Researcher: What is the target?

Modeller: A PqqD family protein from Vallitalea, possibly just one domain of it. The site is a set of strands and an acidic loop.

Researcher: The target sequence is: MLITRKMGVIDRFEPEEEEYLLYDSNKNRIKILNKTGAYIWSLIPDNEFINVDDITNELNKKFDTQVGNEKIKEDAKLFVSDLIKGEVVVAREE

The starting binder, a nanobody numbered sequentially along its chain, is: DVQLVESGGGLVQPGGSLRLSCAASESIYKRGIMAWYRQGPGEQRELVAVILRTGEAIYADSVKGRFTISRDNAKNMVYLLMSNLRPEDTAVYYCNRGEKDPWGQGTQVTVSS

Folding the sequences together gives this model.
Amino acid sequence: MLITRKMGVIDRFEPEEEEYLLYDSNKNRIKILNKTGAYIWSLIPDNEFINVDDITNELNKKFDTQVGNEKIKEDAKLFVSDLIKGEVVVAREE
Amino acid sequence: DVQLVESGGGLVQPGGSLRLSCAASESIYKRGIMAWYRQGPGEQRELVAVILRTGEAIYADSVKGRFTISRDNAKNMVYLLMSNLRPEDTAVYYCNRGEKDPWGQGTQVTVSS
């Protein structure tokens, strides 16, 4: 699965909480991403598609061994699914 | 849980002004982002404005130029100054942090022609 940022989504980084505010002007909606979600969002470009597997690989590099690398992958996939459902990213099959 | 208490609503004529207040039970500085929403009769709750810790604000197109969101971090208060009110601004107004906190009771604003 390939994803990119939807056009027209404004982001603002909040450094003290390490959060992102996403504003979708078309839907007049905000989404606040916690520290992990903000990191995932920072990996998603606005000018090309990226493979979701590359996101899970970057998460594995960033975090030391935790209980279950499968949990990290599952959480990342759920988060990406939430971004797609929230219409802040565009997804396609490849 | 964070508790959010909205106040300052009332009945106002078209073209009038009101200032809404939101008191938070916890420091809004540590919350960072705060927002105002509204829900009109039979409508879904919609975003009105959002303010970052820095004071930068983003407004819905329907209120741009008429409403001003502000914050006082020392007092744990968020404000919404509403000017040039229109009948379509009639709603219950809520403050929240991107819908993550429990909703308060809200404050009713009624703009009567």

What kind of evidence do we have?

Modeller: Every structure and outcome here is a computed prediction, with no laboratory measurement behind it. The baseline means the best design so far.

Researcher: Do Tyr29Leu, Gly32Asn and Ile33Leu, together in CDR1, reduce the binder's hold?

Modeller: Yes, the predicted hold is greatly reduced. Originally, binder Tyr29 hydrogen-bonds to target Glu16, Ile33 rests against target Leu21 and Ile32, and Gly32 has no consistent partner. The mutant has no reliable placement, and no single mutation can be blamed.

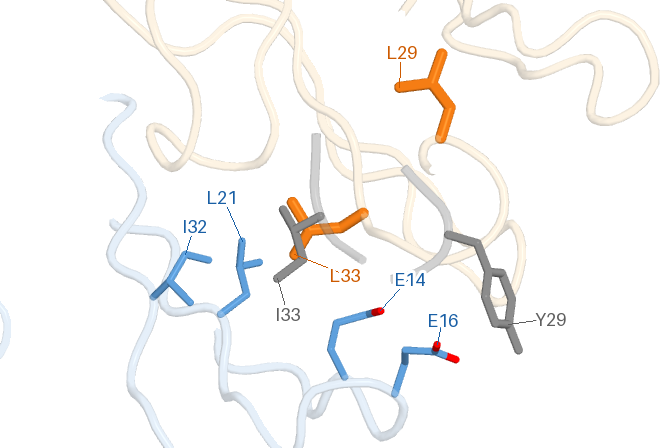
Ile33Leu and Tyr29Leu with target Glu14, Glu16, Leu21 and Ile32, showing old side chains in gray, new in orange and target residues in blue. These views use one predicted model apiece and draw its polar contacts as dashes; the text goes by what most predictions agree on, which may be fewer bonds.

Researcher: Does Glu56His in CDR2 make the binder stickier?

Modeller: No, far less sticky in the prediction. Glu56 forms a salt bridge with target Arg12. Histidine lacks the negative charge, which may explain why the mutant finds no convincing position.

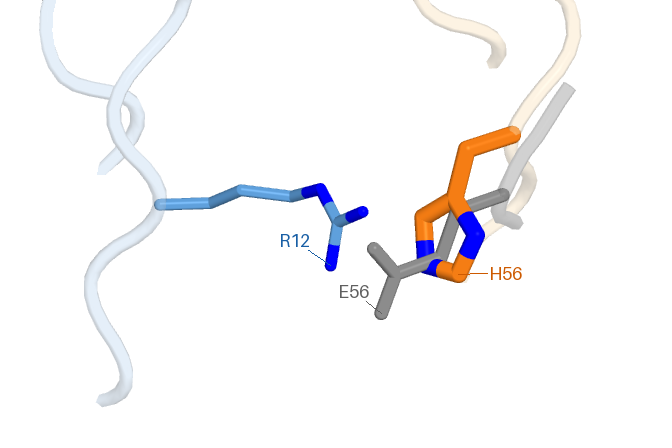
Glu56His with target Arg12.

Researcher: True or false: Lys30Arg in CDR1 changes binding very little.

Modeller: True, as modelled. Either positive side chain only grazes target Glu17. Binder Tyr29 loses its hydrogen bond to target Glu16 at no evident cost. The baseline stays.

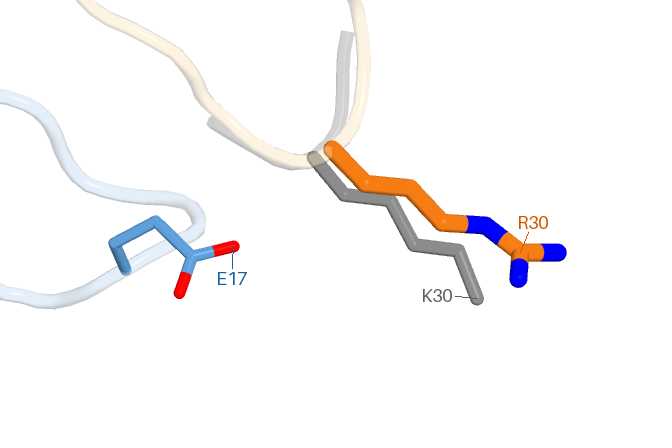
Lys30Arg with target Glu17.

Researcher: Is binding better with Tyr29Leu, Ile33Asn and, in CDR3, Arg97Lys?

Modeller: No, it is predicted to be worse. Leu29 drops the bond to target Glu16. Asn33 still touches target Leu21, and Lys97 keeps the salt bridge to target Glu19, but both lose target Ile32. Binder Arg53 also stops leaning on target Glu14. Poorer cover of greasy Ile32 is one plausible cause.

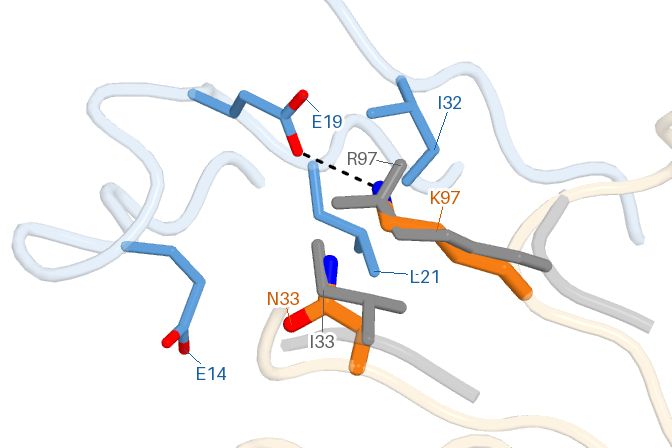
Ile33Asn and Arg97Lys with target Glu14, Glu19, Leu21 and Ile32.

Researcher: I'm considering ordering the mutant with Ile33Phe, Arg53Lys and Ile58Leu. Better or worse?

Modeller: Worse; predicted binding drops. In the baseline, Ile33 covers target Leu21 and Ile32, Ile58 meets target Tyr23, and Arg53 pairs with target Glu14, Glu16 and Glu17. Each mutation keeps the general chemistry but alters shape. The resulting placement is too uncertain to show which matters.

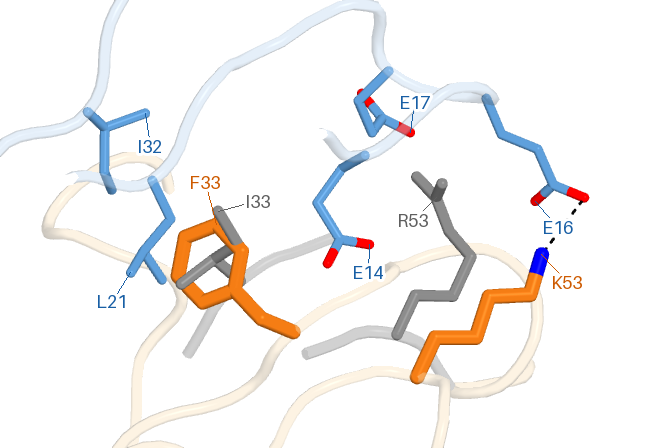
Arg53Lys and Ile33Phe with target Glu14, Glu16, Glu17, Leu21 and Ile32.

Researcher: Can Ile58Val in CDR2 out-bind the baseline?

Modeller: No, it is predicted to fall far short, with no dependable docking. Valine is one carbon smaller, so perhaps it cannot reach the ring of target Tyr23 as isoleucine does.

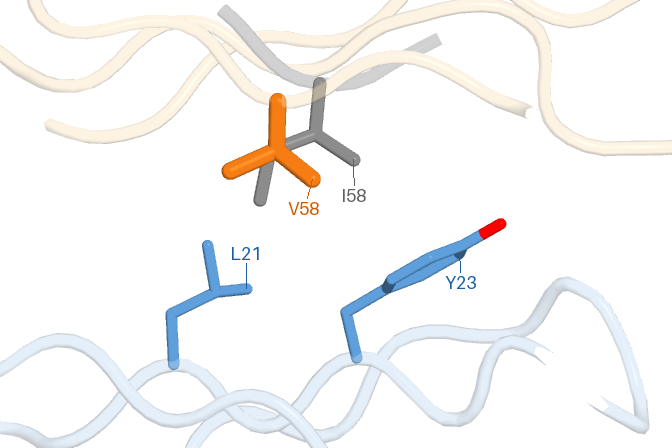
Ile58Val with target Leu21 and Tyr23.

Researcher: Do Ile33Pro, Ile58Val and Arg97Pro weaken the hold?

Modeller: Yes, the computed hold is much weaker, and the binder's position is unresolved. Proline cannot replace Arg97's salt bridge to target Glu19 and may distort the backbone at Ile33's hydrophobic contact. But Ile58Val already does badly alone, so the prolines' share is unknown.

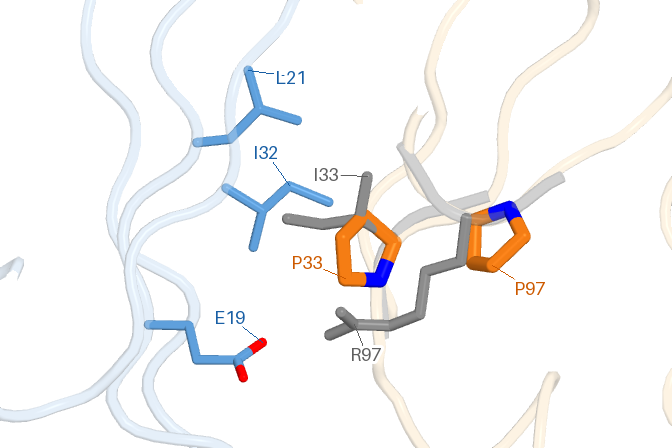
Ile33Pro and Arg97Pro with target Glu19, Leu21 and Ile32.

Researcher: Does Leu52Tyr in CDR2 make it stickier?

Modeller: No, it is expected to be much less sticky. Leu52 nestles against target Arg12 and Leu21, while the mutant settles into no clear arrangement. The ring may be too bulky there.

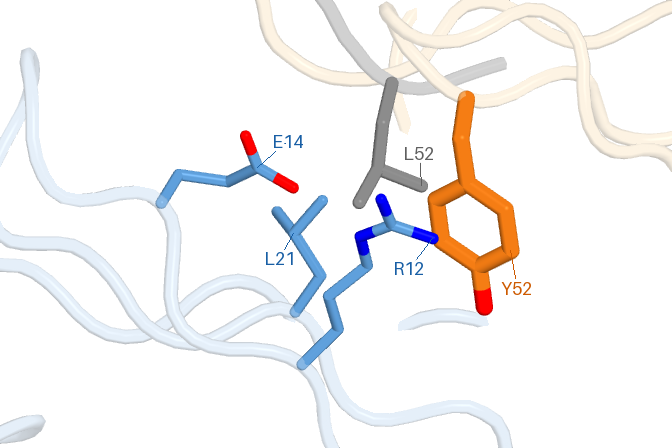
Leu52Tyr with target Arg12, Glu14 and Leu21.

Researcher: True or false: Tyr29Leu alone changes binding very little.

Modeller: False; predicted binding improves, making this the baseline. Leu29 gives up the hydrogen bond to target Glu16 and finds no lasting partner. Elsewhere, binder Ile33 now meets target Glu14. Binder Arg53 gains a backbone hydrogen bond to Glu14, while losing its packing there and its salt bridges to Glu14 and Glu17. The benefit may come indirectly, from this resettling.

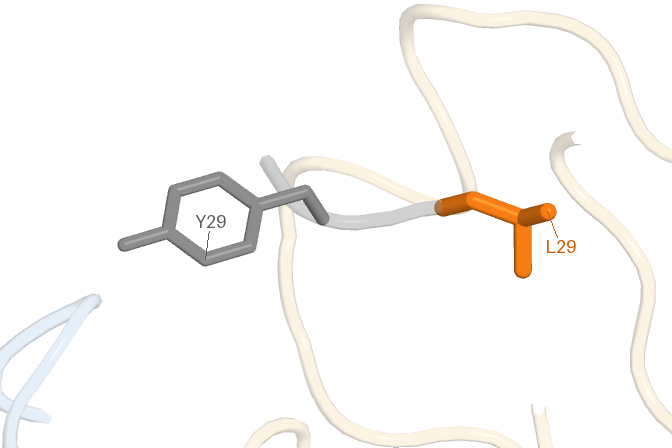
Tyr29Leu, with the old binder laid onto the new pose and no target residue close enough to draw.

Researcher: Is binding better with Arg53Ser in CDR2?

Modeller: Yes, better in the prediction, and it becomes the baseline. Serine gives up arginine's contact with target Glu16, keeps the backbone hydrogen bond to target Glu14 and adds another to that residue. A short hydroxyl seems to suit this spot better than a long positive chain, despite the surrounding acids.

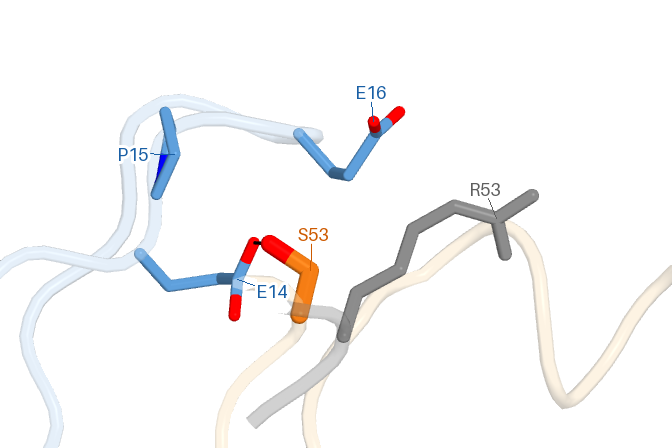
Arg53Ser with target Glu14, Pro15 and Glu16.

Researcher: Would a mutant with Leu52Lys, Ser53Lys and Arg97His bind better or worse?

Modeller: Much worse; predicted binding drops and no trustworthy complex emerges. The mutations put charge where Leu52 meets target Arg12, Glu14 and Leu21, remove Ser53's hydroxyl, and replace the partner of target Glu19. Any of these could hurt.

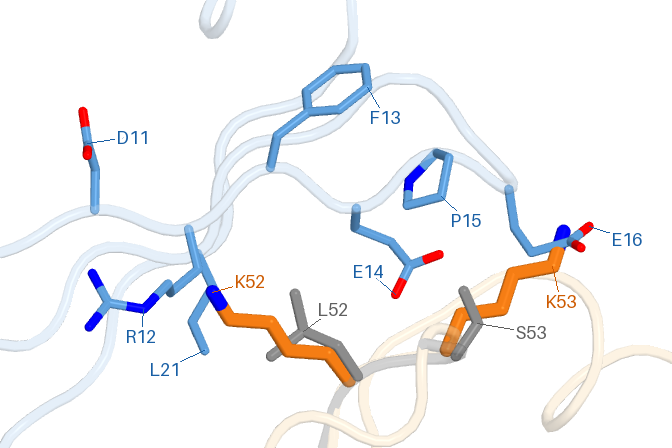
Leu52Lys and Ser53Lys, laid onto the baseline pose, with target Arg12, Glu14, Pro15, Glu16 and Leu21.

Researcher: Can Leu52Tyr out-bind the present baseline?

Modeller: No, it again falls far short in the prediction. Like leucine, tyrosine touches target Arg12, Glu14 and Leu21. But binder Leu47 loses its backbone bond to target Asn28, and Arg97 loses target Glu19 and Ile32, although binder Lys100 picks up Glu19. The ring probably shifts the binder enough to spoil distant contacts.

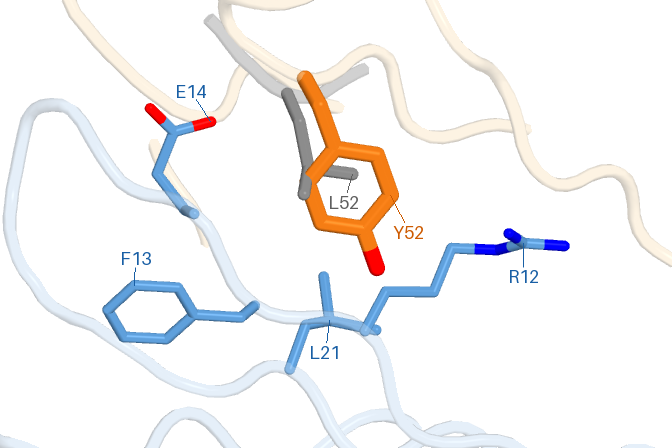
Leu52Tyr with target Arg12, Phe13, Glu14 and Leu21.

Researcher: Does Val50Tyr in CDR2 loosen the hold?

Modeller: Yes, the modelled hold is far looser. Tyrosine keeps valine's contacts with target Leu21 and Ile30 and adds Tyr23. However, binder Ile33 leaves target Ile32, Glu56 stops lying against target Arg12, and Lys100 replaces Arg97 at target Glu19. Extra bulk seems to unseat the neighbours.

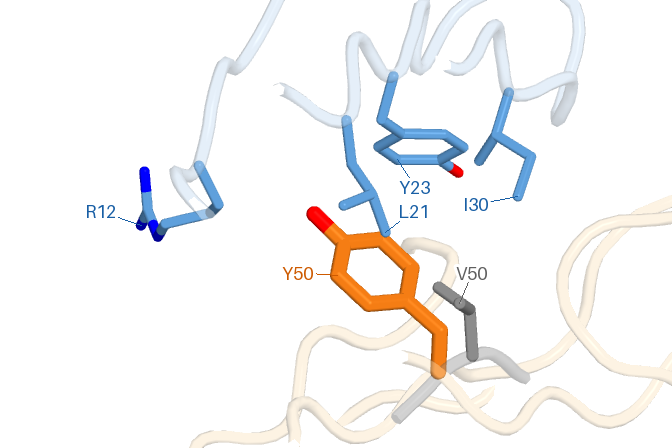
Val50Tyr with target Arg12, Leu21, Tyr23 and Ile30.

Researcher: Do Val50Gln, Ser53Asn and Glu56Asp make it stickier?

Modeller: No, far less sticky as computed, with no credible placement. Glutamine brings polarity to greasy target Leu21 and Ile30, asparagine replaces the hydroxyl by target Glu14, and aspartate shortens the reach toward target Arg12. Their effects cannot be separated.

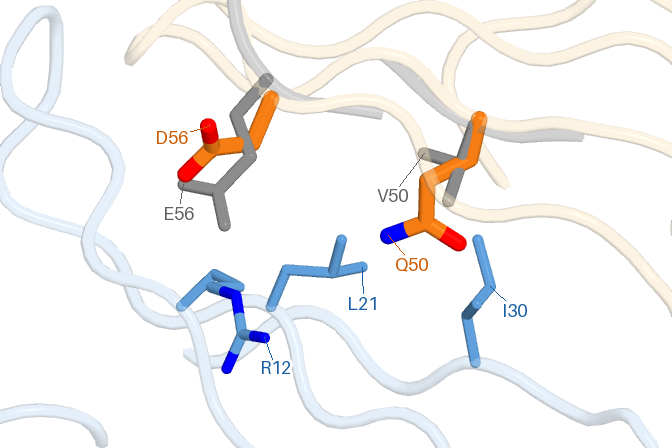
Val50Gln and Glu56Asp, laid onto the baseline pose, with target Arg12, Leu21 and Ile30.

Researcher: True or false: Ile58Glu changes binding very little.

Modeller: False; predicted binding deteriorates. Glutamate still touches target Tyr23 and adds a salt bridge to target Arg12, while binder Tyr59 gains a backbone bond to Tyr23. These gains do not explain the result. Possibly isoleucine's size and greasiness together are worth more.

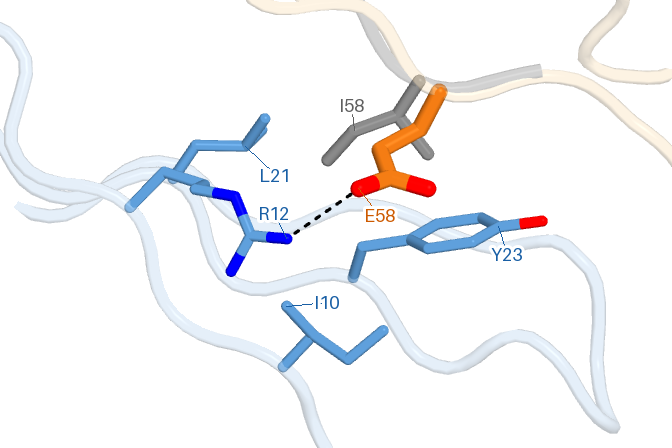
Ile58Glu with target Ile10, Arg12, Leu21 and Tyr23.

Researcher: Is binding better with Leu29Phe, Leu52Ile and, in CDR3, Gly98Glu?

Modeller: Yes, it is predicted to be better, and all three are kept. Phe29, like leucine, has no regular partner. Ile52 retains target Arg12 and Leu21 but leaves Glu14, and binder Glu56 no longer lies against Arg12. Glu98 reaches target Ile32, which glycine does not. That added cover may help, but no mutant isolates it.

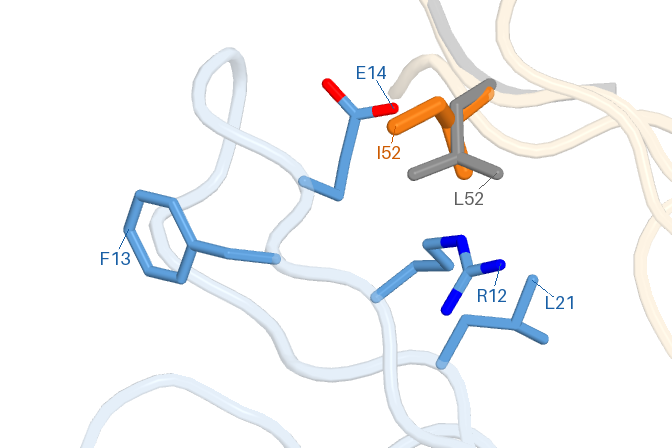
Leu52Ile with target Arg12, Phe13, Glu14 and Leu21.

Researcher: Which design is best overall?

Modeller: That last mutant, carrying Tyr29Phe, Leu52Ile, Arg53Ser and Gly98Glu relative to the start. Its predicted binding is far better, and its interface is modelled with confidence. Its sequence is: DVQLVESGGGLVQPGGSLRLSCAASESIFKRGIMAWYRQGPGEQRELVAVIISTGEAIYADSVKGRFTISRDNAKNMVYLLMSNLRPEDTAVYYCNREEKDPWGQGTQVTVSS

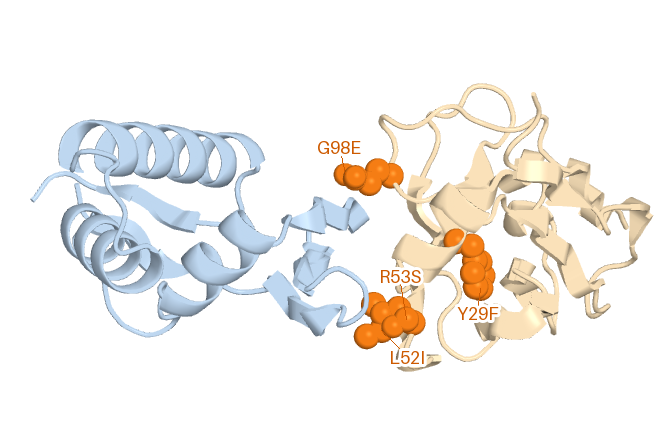
The final complex, with the target pale blue, the binder pale orange and side chains that differ from the start as orange spheres.

Researcher: What does this target want from a binder?

Modeller: The predictions favor aliphatic side chains over the target's Leu21, Tyr23, Ile30 and Ile32. The binder supplies Ile33, framework Leu47, Val50, leucine or isoleucine at 52, and Ile58, with Glu98 adding cover.

Around that patch, they favor a small hydroxyl at binder position 53 for target Glu14. Binder Arg31 and Arg97 pair with target Glu19, and binder Glu99 with target Arg29, though none is tested alone. Glu56 seems worth keeping, although its bridge to target Arg12 is not evident in the final interface. Position 29 needs no direct contact.

The predictions argue against tyrosine at 50 or 52, histidine at 56, and valine or glutamate at 58. An added contact can come with weaker predicted binding, so the fit of the whole patch appears to matter most.